The starting design is a 126-residue nanobody directed at the CI repressor from Rhodobacterales, possibly a single domain of that protein.

Target: MKNLIHIWPTVADLADDLGLPYQTVHSWTARGIPAKRYAEIITAARRKGHALSFEDLAGPLDNEDAA

Starting nanobody: QVQLVESGGGPVEAGGSLRLSCAASGRTSSIYLMAWFRQAPGKEREFLSVLNWRSGSTSIADSVKGRFTMSRDPAKITVYLQMNGLKPEDTAVYYCAADSKPFAFGLLFLEDFSDWGQGTQVTVSS

Co-folded model of the target and the binder:
Amino acid sequence: MKNLIHIWPTVADLADDLGLPYQTVHSWTARGIPAKRYAEIITAARRKGHALSFEDLAGPLDNEDAA
Amino acid sequence: QVQLVESGGGPVEAGGSLRLSCAASGRTSSIYLMAWFRQAPGKEREFLSVLNWRSGSTSIADSVKGRFTMSRDPAKITVYLQMNGLKPEDTAVYYCAADSKPFAFGLLFLEDFSDWGQGTQVTVSS
Repeated sequence: MKNLIHIWPTVADLADDLGLPYQTVHSWTARGIPAKRYAEIITAARRKGHALSFEDLAGPLDNEDAA
Repeated sequence: QVQLVESGGGPVEAGGSLRLSCAASGRTSSIYLMAWFRQAPGKEREFLSVLNWRSGSTSIADSVKGRFTMSRDPAKITVYLQMNGLKPEDTAVYYCAADSKPFAFGLLFLEDFSDWGQGTQVTVSS
């Protein structure tokens, strides 16, 4: 599972690093991360010492069995 | 909802080991994820590990990789955190959490865990 919780435990942490409203960032849990935001997130992660790729941020990569 | 009860904490000498347990009860058939967090005095709650209940797969934070391992017992609806090579900086309250909502996109925050235990204290002396 590719999740960001080990970099940003809370919505507020990620929103603060991106300079975005809380509600904007929280909406991504339901809608996925907008592709226009990928570069900003990768840059913010790098500043915190984490390497992310565009593939890490693209829609669900989860190979979970059908529910 | 799901009730979570942590156990297995306590004092331990540096270099020692502990195994924490978190038993789930209530609406446990709805559990999707179970996770371990910790919170040291004066610090924010830190993610340690998460387990996908359906697959049994786990992810563990880099800060504890190689020392901590998460596992489960499906018959007891229980997850474990095996902690080896303990250091004084591991002193914290350790929390178990569960999330019963399936995630379409795998994006996860602390706010998304709906059920939390009361925590178990781990104190590592030098």

All structures and binding effects here are computed and await experimental confirmation. Residues are numbered sequentially along each chain, not by an antibody scheme.

The nanobody sits mainly on its CDR3 loop. F105 rests against target A30, R31 and G32, L107 against target L4, W28, T29 and I33, and F109 against target T10, V11, L14 and T29. L110 forms a backbone hydrogen bond with target P9, while E111 hydrogen-bonds to target Y22 and the backbone of V11. Framework residues F37 and F47, with V50 in CDR2, cover the target's N-terminal segment.

## Mutant 1: K101R, L107V, L110M

With these CDR3 mutations, the mutant is predicted to bind more tightly than the starting design, and it becomes the current lead. The shorter V107 keeps only target I33 from leucine's contacts, M110 preserves the backbone bond, and R101 makes no lasting contact. CDR2 residues V50 and S59 now reach target I5 and H6. The loop may seat differently, but no single mutation can be credited.

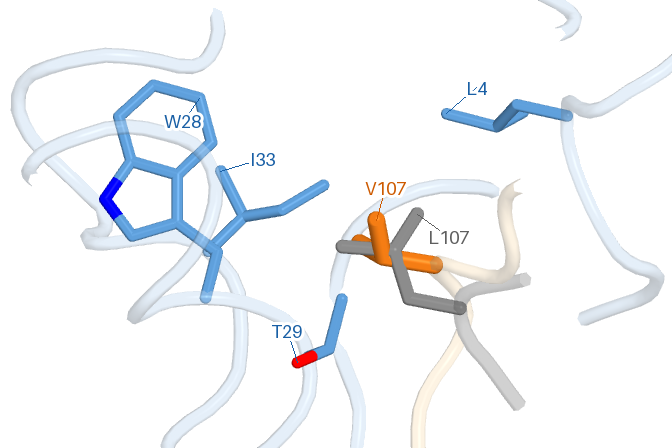
L107V beside target L4, W28, T29 and I33, with the old side chain gray, the new one orange and target residues blue. Only one of the repeated predictions is pictured each time, with dashes for its possible hydrogen bonds; the discussion ignores those that don't recur across predictions.

## Mutant 2: S100R, F105I

This CDR3 pair merits a look because it is predicted to impair binding. I105 meets target T29 instead of the A30–G32 stretch, and the new contacts with target I5 and H6 disappear. Position 100 has no stable contact as either residue. The lead stays.

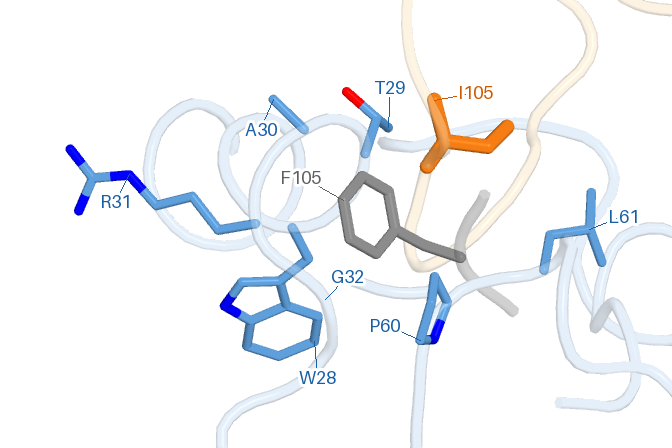
F105I beside target T29, A30, R31 and G32.

## Mutant 3: L108V

L108V, within CDR3, favors predicted binding and is carried forward. Leucine only grazes target I5 and W8, and valine only grazes N3 and I5, but binder M110 gains contact with target P9. The smaller side chain may let its neighbor settle closer.

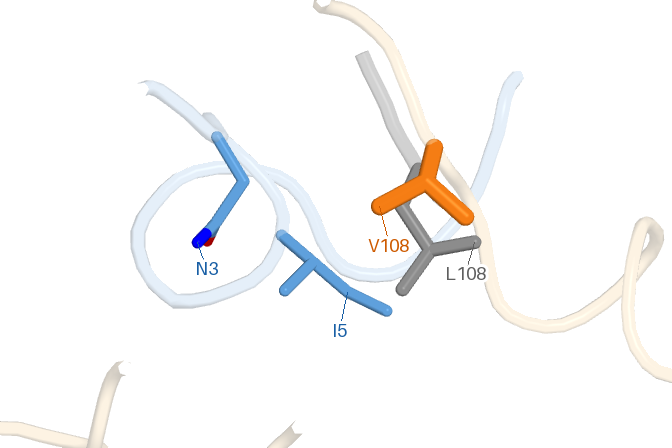
L108V beside target N3 and I5.

## Mutant 4: G106N, F109N

The computed effect of G106N with F109N is severely detrimental, leaving no reliable binding pose. In the current lead, G106 brushes target K2, while F109 nestles among target W8, P9, T10, V11, L14, V25 and T29. A small amide probably suits this largely nonpolar pocket poorly, though losing glycine's flexibility may also matter.

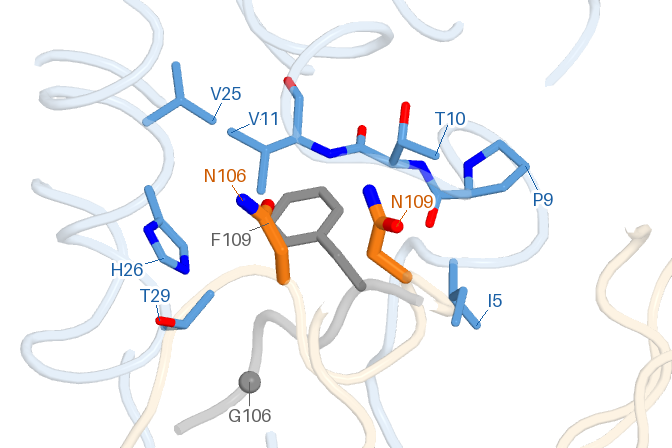
F109N and G106N, placed in the lead's pose, near target P9, V11, V25 and T29.

## Mutant 5: R101F, F109Y

Following R101F and F109Y, the nanobody is expected to bind far less tightly, with no dependable pose. Phenylalanine cannot make the hydrogen bond that R101 now donates to the backbone of target T29, and tyrosine brings a hydroxyl into the pocket. Either could contribute.

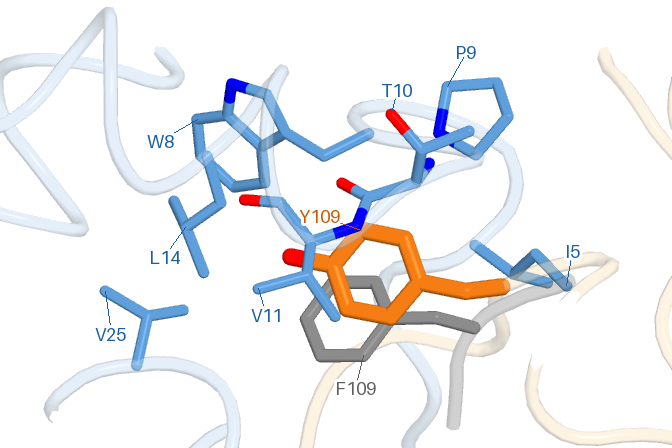
F109Y, placed in the lead's pose, near target W8, V11, L14 and V25.

## Mutant 6: V50I, V107T

For V50I with V107T, the prediction is a loss of affinity. Position 50 only skims target N3 either way. V107 lies against target W28 and I33, whereas threonine, similar in shape but polar, touches this patch loosely. Binder F109 also loses target V25. The patch seems to prefer a nonpolar partner.

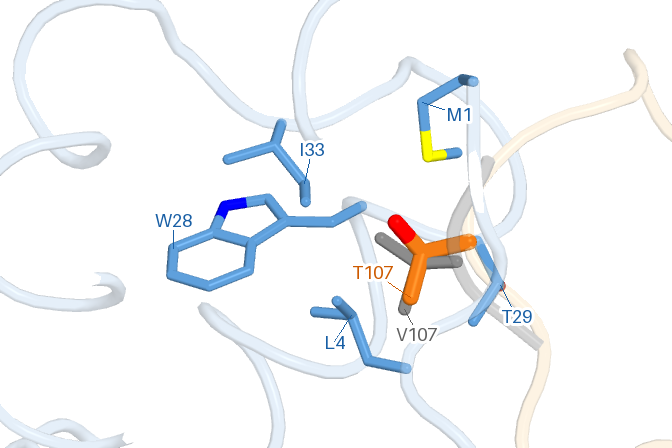
V107T beside target M1, L4, W28 and I33.

## Mutant 7: F105N, F109Y

Against the current lead, this mutant is predicted to bind more weakly. N105 trades target A30 for M1. Y109 hydrogen-bonds to the backbone of target V25 and reaches H26, but gives up W8 and T29, while binder M110 loses its packing against target P9. Tyrosine can therefore be accommodated, suggesting that R101F contributed to the collapse of mutant 5.

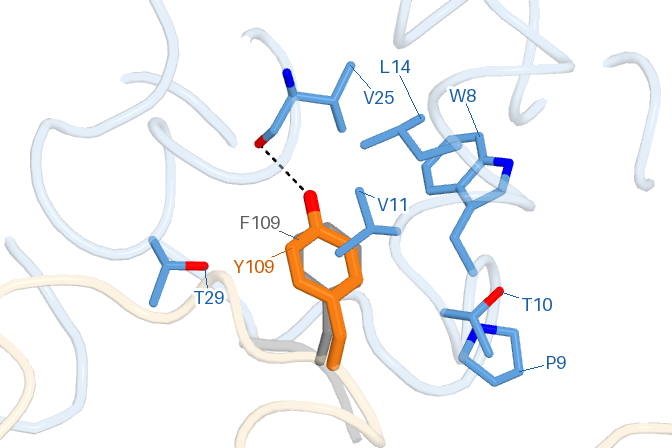
F109Y beside target W8, V11, L14, V25 and T29.

## Mutant 8: S55P, E111D

These mutations are instructive because they reduce predicted binding. Position 55, in CDR2, stays clear of the target. Aspartate keeps glutamate's charge, yet loses the packing against target T10 and V11 and the hydrogen bonds to V11 and Y22, and the pose shifts. Being one methylene shorter, it probably cannot reach.

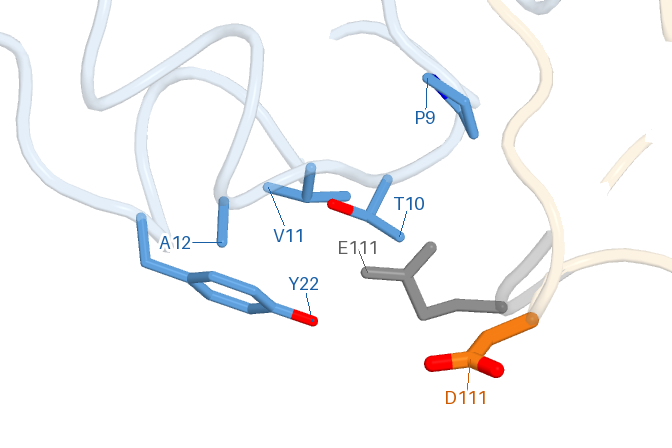
E111D beside target T10, V11 and Y22.

## Mutant 9: S57K, M110F

S57K in CDR2 with M110F in CDR3 strongly disfavors modelled binding, and no convincing pose emerges. S57 has no lasting contact, whereas M110 lies along target P9 and T10. A rigid ring may fit badly where flexible methionine sits, disturbing the backbone bond to P9.

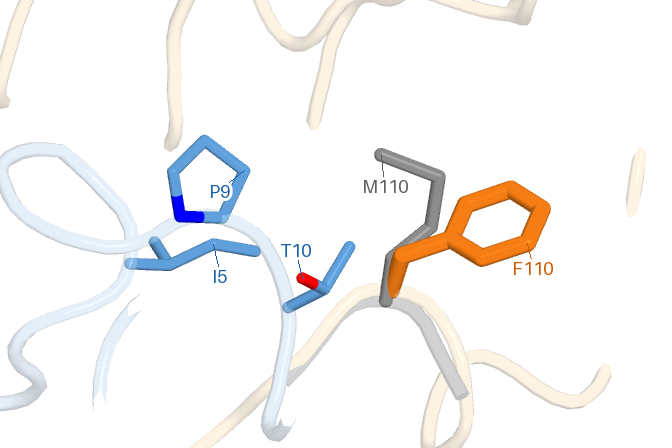
M110F beside target I5, P9 and T10.

## Mutant 10: F105I, D112S

The predicted effect of F105I with D112S is favorable, and both enter the current lead. The smaller side chains loosen their own contacts, at target A30 and T29 respectively, and E111 loses its bond to target Y22. However, V107 gains a backbone hydrogen bond with target W28, and CDR1 residue Y32 meets target D62. F105I also appeared in the weaker mutant 2, so its value apparently depends on context.

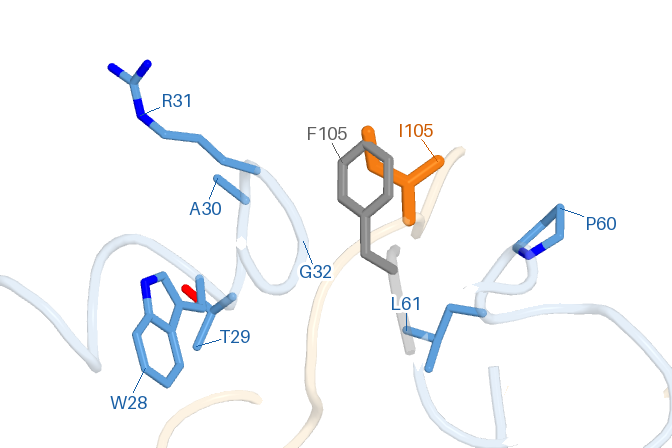
F105I beside target A30, G32 and L61.

## Mutant 11: Y32R, V107L, F109H

After these mutations, binding is expected to be much weaker, and the pose cannot be trusted. They replace the contact with target D62, enlarge the residue bonded to target W28, and put a smaller, polar ring in the pocket. The starting design accommodates L107, so histidine is a likelier cause, although Y32R may share the blame.

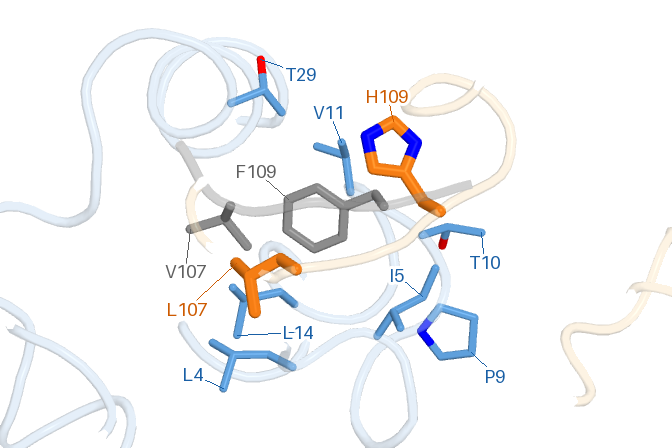
F109H and V107L, placed in the lead's pose, near target L4, V11, L14 and T29.

## Mutant 12: M110L

For M110L alone, the predicted outcome is lower affinity. Leucine keeps the backbone bond to target P9 but loses contact with T10, and binder Y32 leaves target D62. Methionine's unbranched chain seems to follow this surface better, suggesting that it helped mutant 1.

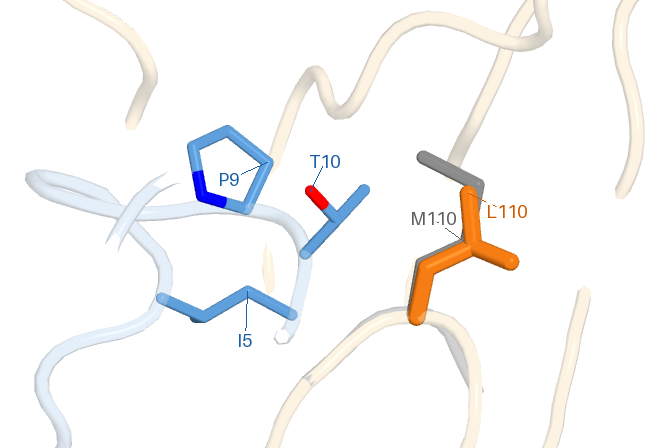
M110L beside target I5, P9 and T10.

## Mutant 13: Y32F, E111W

Compared with the current lead, this mutant is predicted to bind far more weakly, without a credible pose. Y32F removes only a hydroxyl near target D62. E111W is more drastic, replacing the carboxylate bonded to the backbone of target V11 with a bulky indole, and is the more plausible cause.

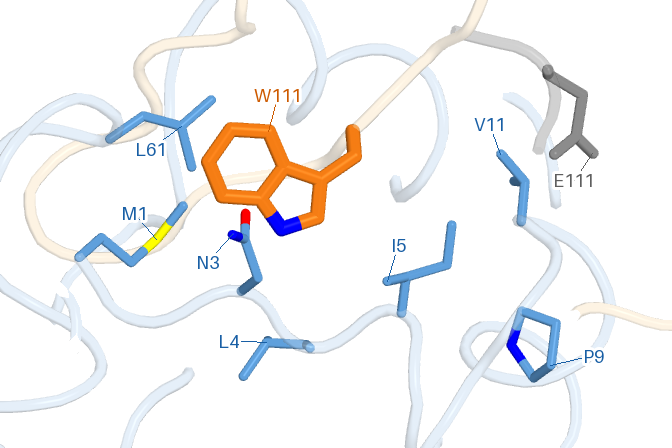
E111W, placed in the lead's pose, near target I5, P9 and V11.

## Mutant 14: S59A, G106P

This pair deserves attention because it lowers predicted affinity. A59 still meets target H6, and P106 presses against target G32, which glycine only brushes. Binder V107 then exchanges target M1 for L4 and loses its backbone bond to W28. Proline's restricted backbone may pull its neighbor out of alignment.

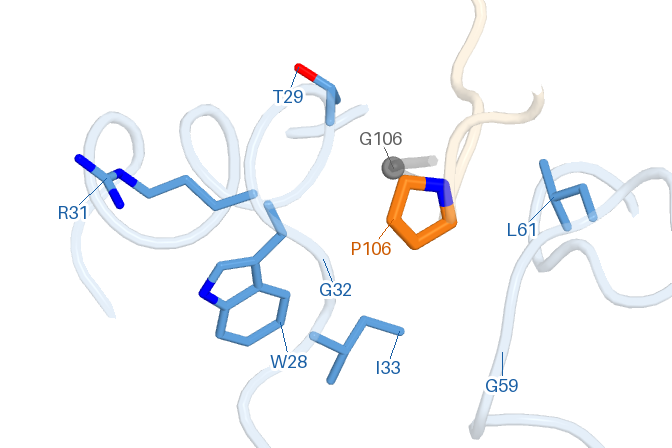
G106P beside target W28, T29, G32 and I33.

## Mutant 15: G106P, E111H

Together within CDR3, G106P and E111H heavily disfavor predicted binding, and the pose becomes uncertain. Mutant 14 keeps a pose with P106, which points toward E111H or the combination. Histidine is probably a poor substitute for the carboxylate at target V11.

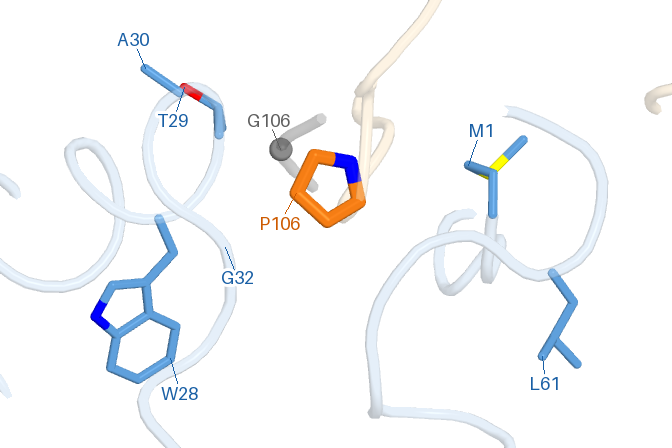
G106P, placed in the lead's pose, near target W28, T29 and G32.

## Mutant 16: R101K, M110F

The modelled effect of R101K with M110F is sharply detrimental, with no reliable pose. R101 now only grazes target T29, and lysine merely restores the starting residue. As in mutant 9, suspicion falls on the ring introduced beside target P9 and T10.

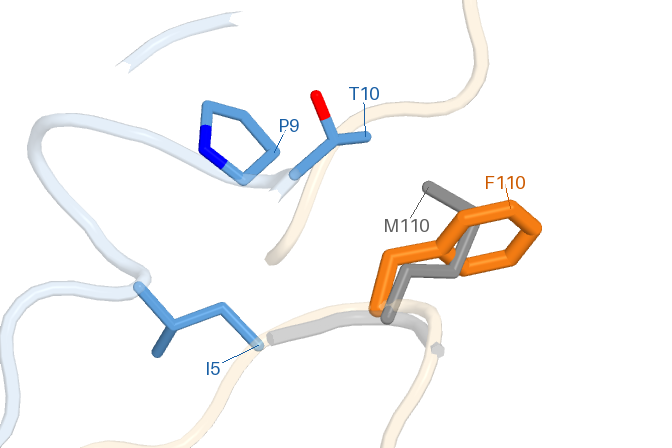
M110F beside target I5, P9 and T10.

## Mutant 17: D99L, F103E

Following D99L and F103E, the nanobody is predicted to bind more tightly, and both are kept. Neither CDR3 position holds a stable target contact before or after, so the contacts do not explain the gain.

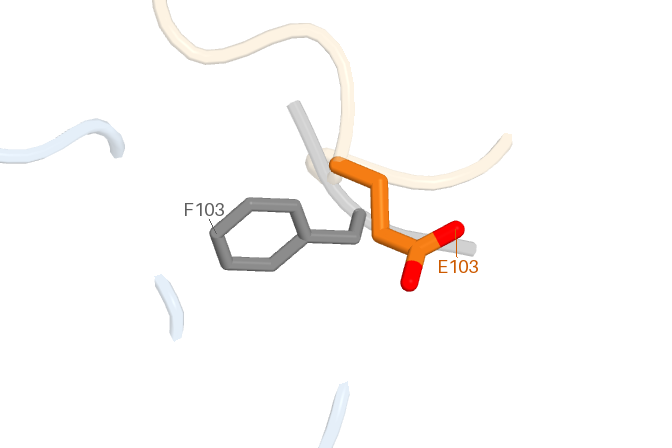
F103E, with no target residue close enough to be drawn.

## The resulting design

Mutant 17 is the best overall, with a confidently modelled interface and predicted binding far better than at the start. It carries D99L, K101R, F103E, F105I, L107V, L108V, L110M and D112S, all in CDR3.

Final nanobody: QVQLVESGGGPVEAGGSLRLSCAASGRTSSIYLMAWFRQAPGKEREFLSVLNWRSGSTSIADSVKGRFTMSRDPAKITVYLQMNGLKPEDTAVYYCAALSRPEAIGVVFMESFSDWGQGTQVTVSS

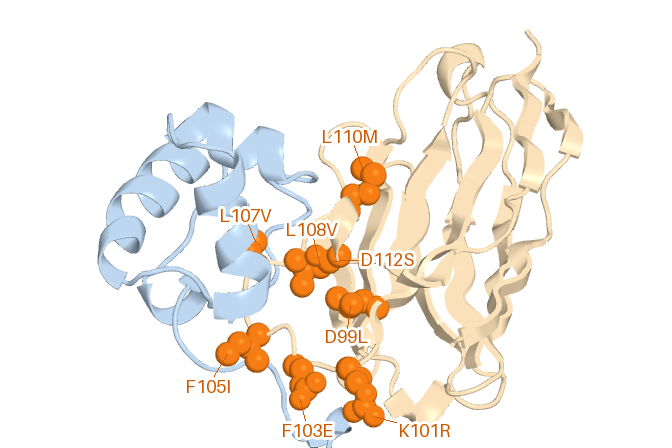
The final complex, with the target pale blue, the nanobody pale orange and side chains that differ from the start as orange spheres.

The predictions favor a binder anchored by CDR3. Phenylalanine at 109 fills the pocket around target V11, L14 and V25. Valine at 107 supplies a compact nonpolar side chain and a backbone bond to target W28, with a small valine following at 108. Flexible methionine at 110 lies on target T10 while its backbone bonds to P9, and glutamate at 111 reaches the backbone of target V11.

Around this core, binder F47, V50 and S59 cover target I5 and H6, Y32 meets target L61, and R54 forms salt bridges with target D62 and D65. The binder's own D62 hydrogen-bonds to target H50.

The predictions argue against polar replacements at 107 or 109, leucine or phenylalanine at 110, shorter or ring-bearing residues at 111, and replacing glycine 106. Apart from L108V and M110L, these preferences are inferred from combined mutations and are correspondingly less certain.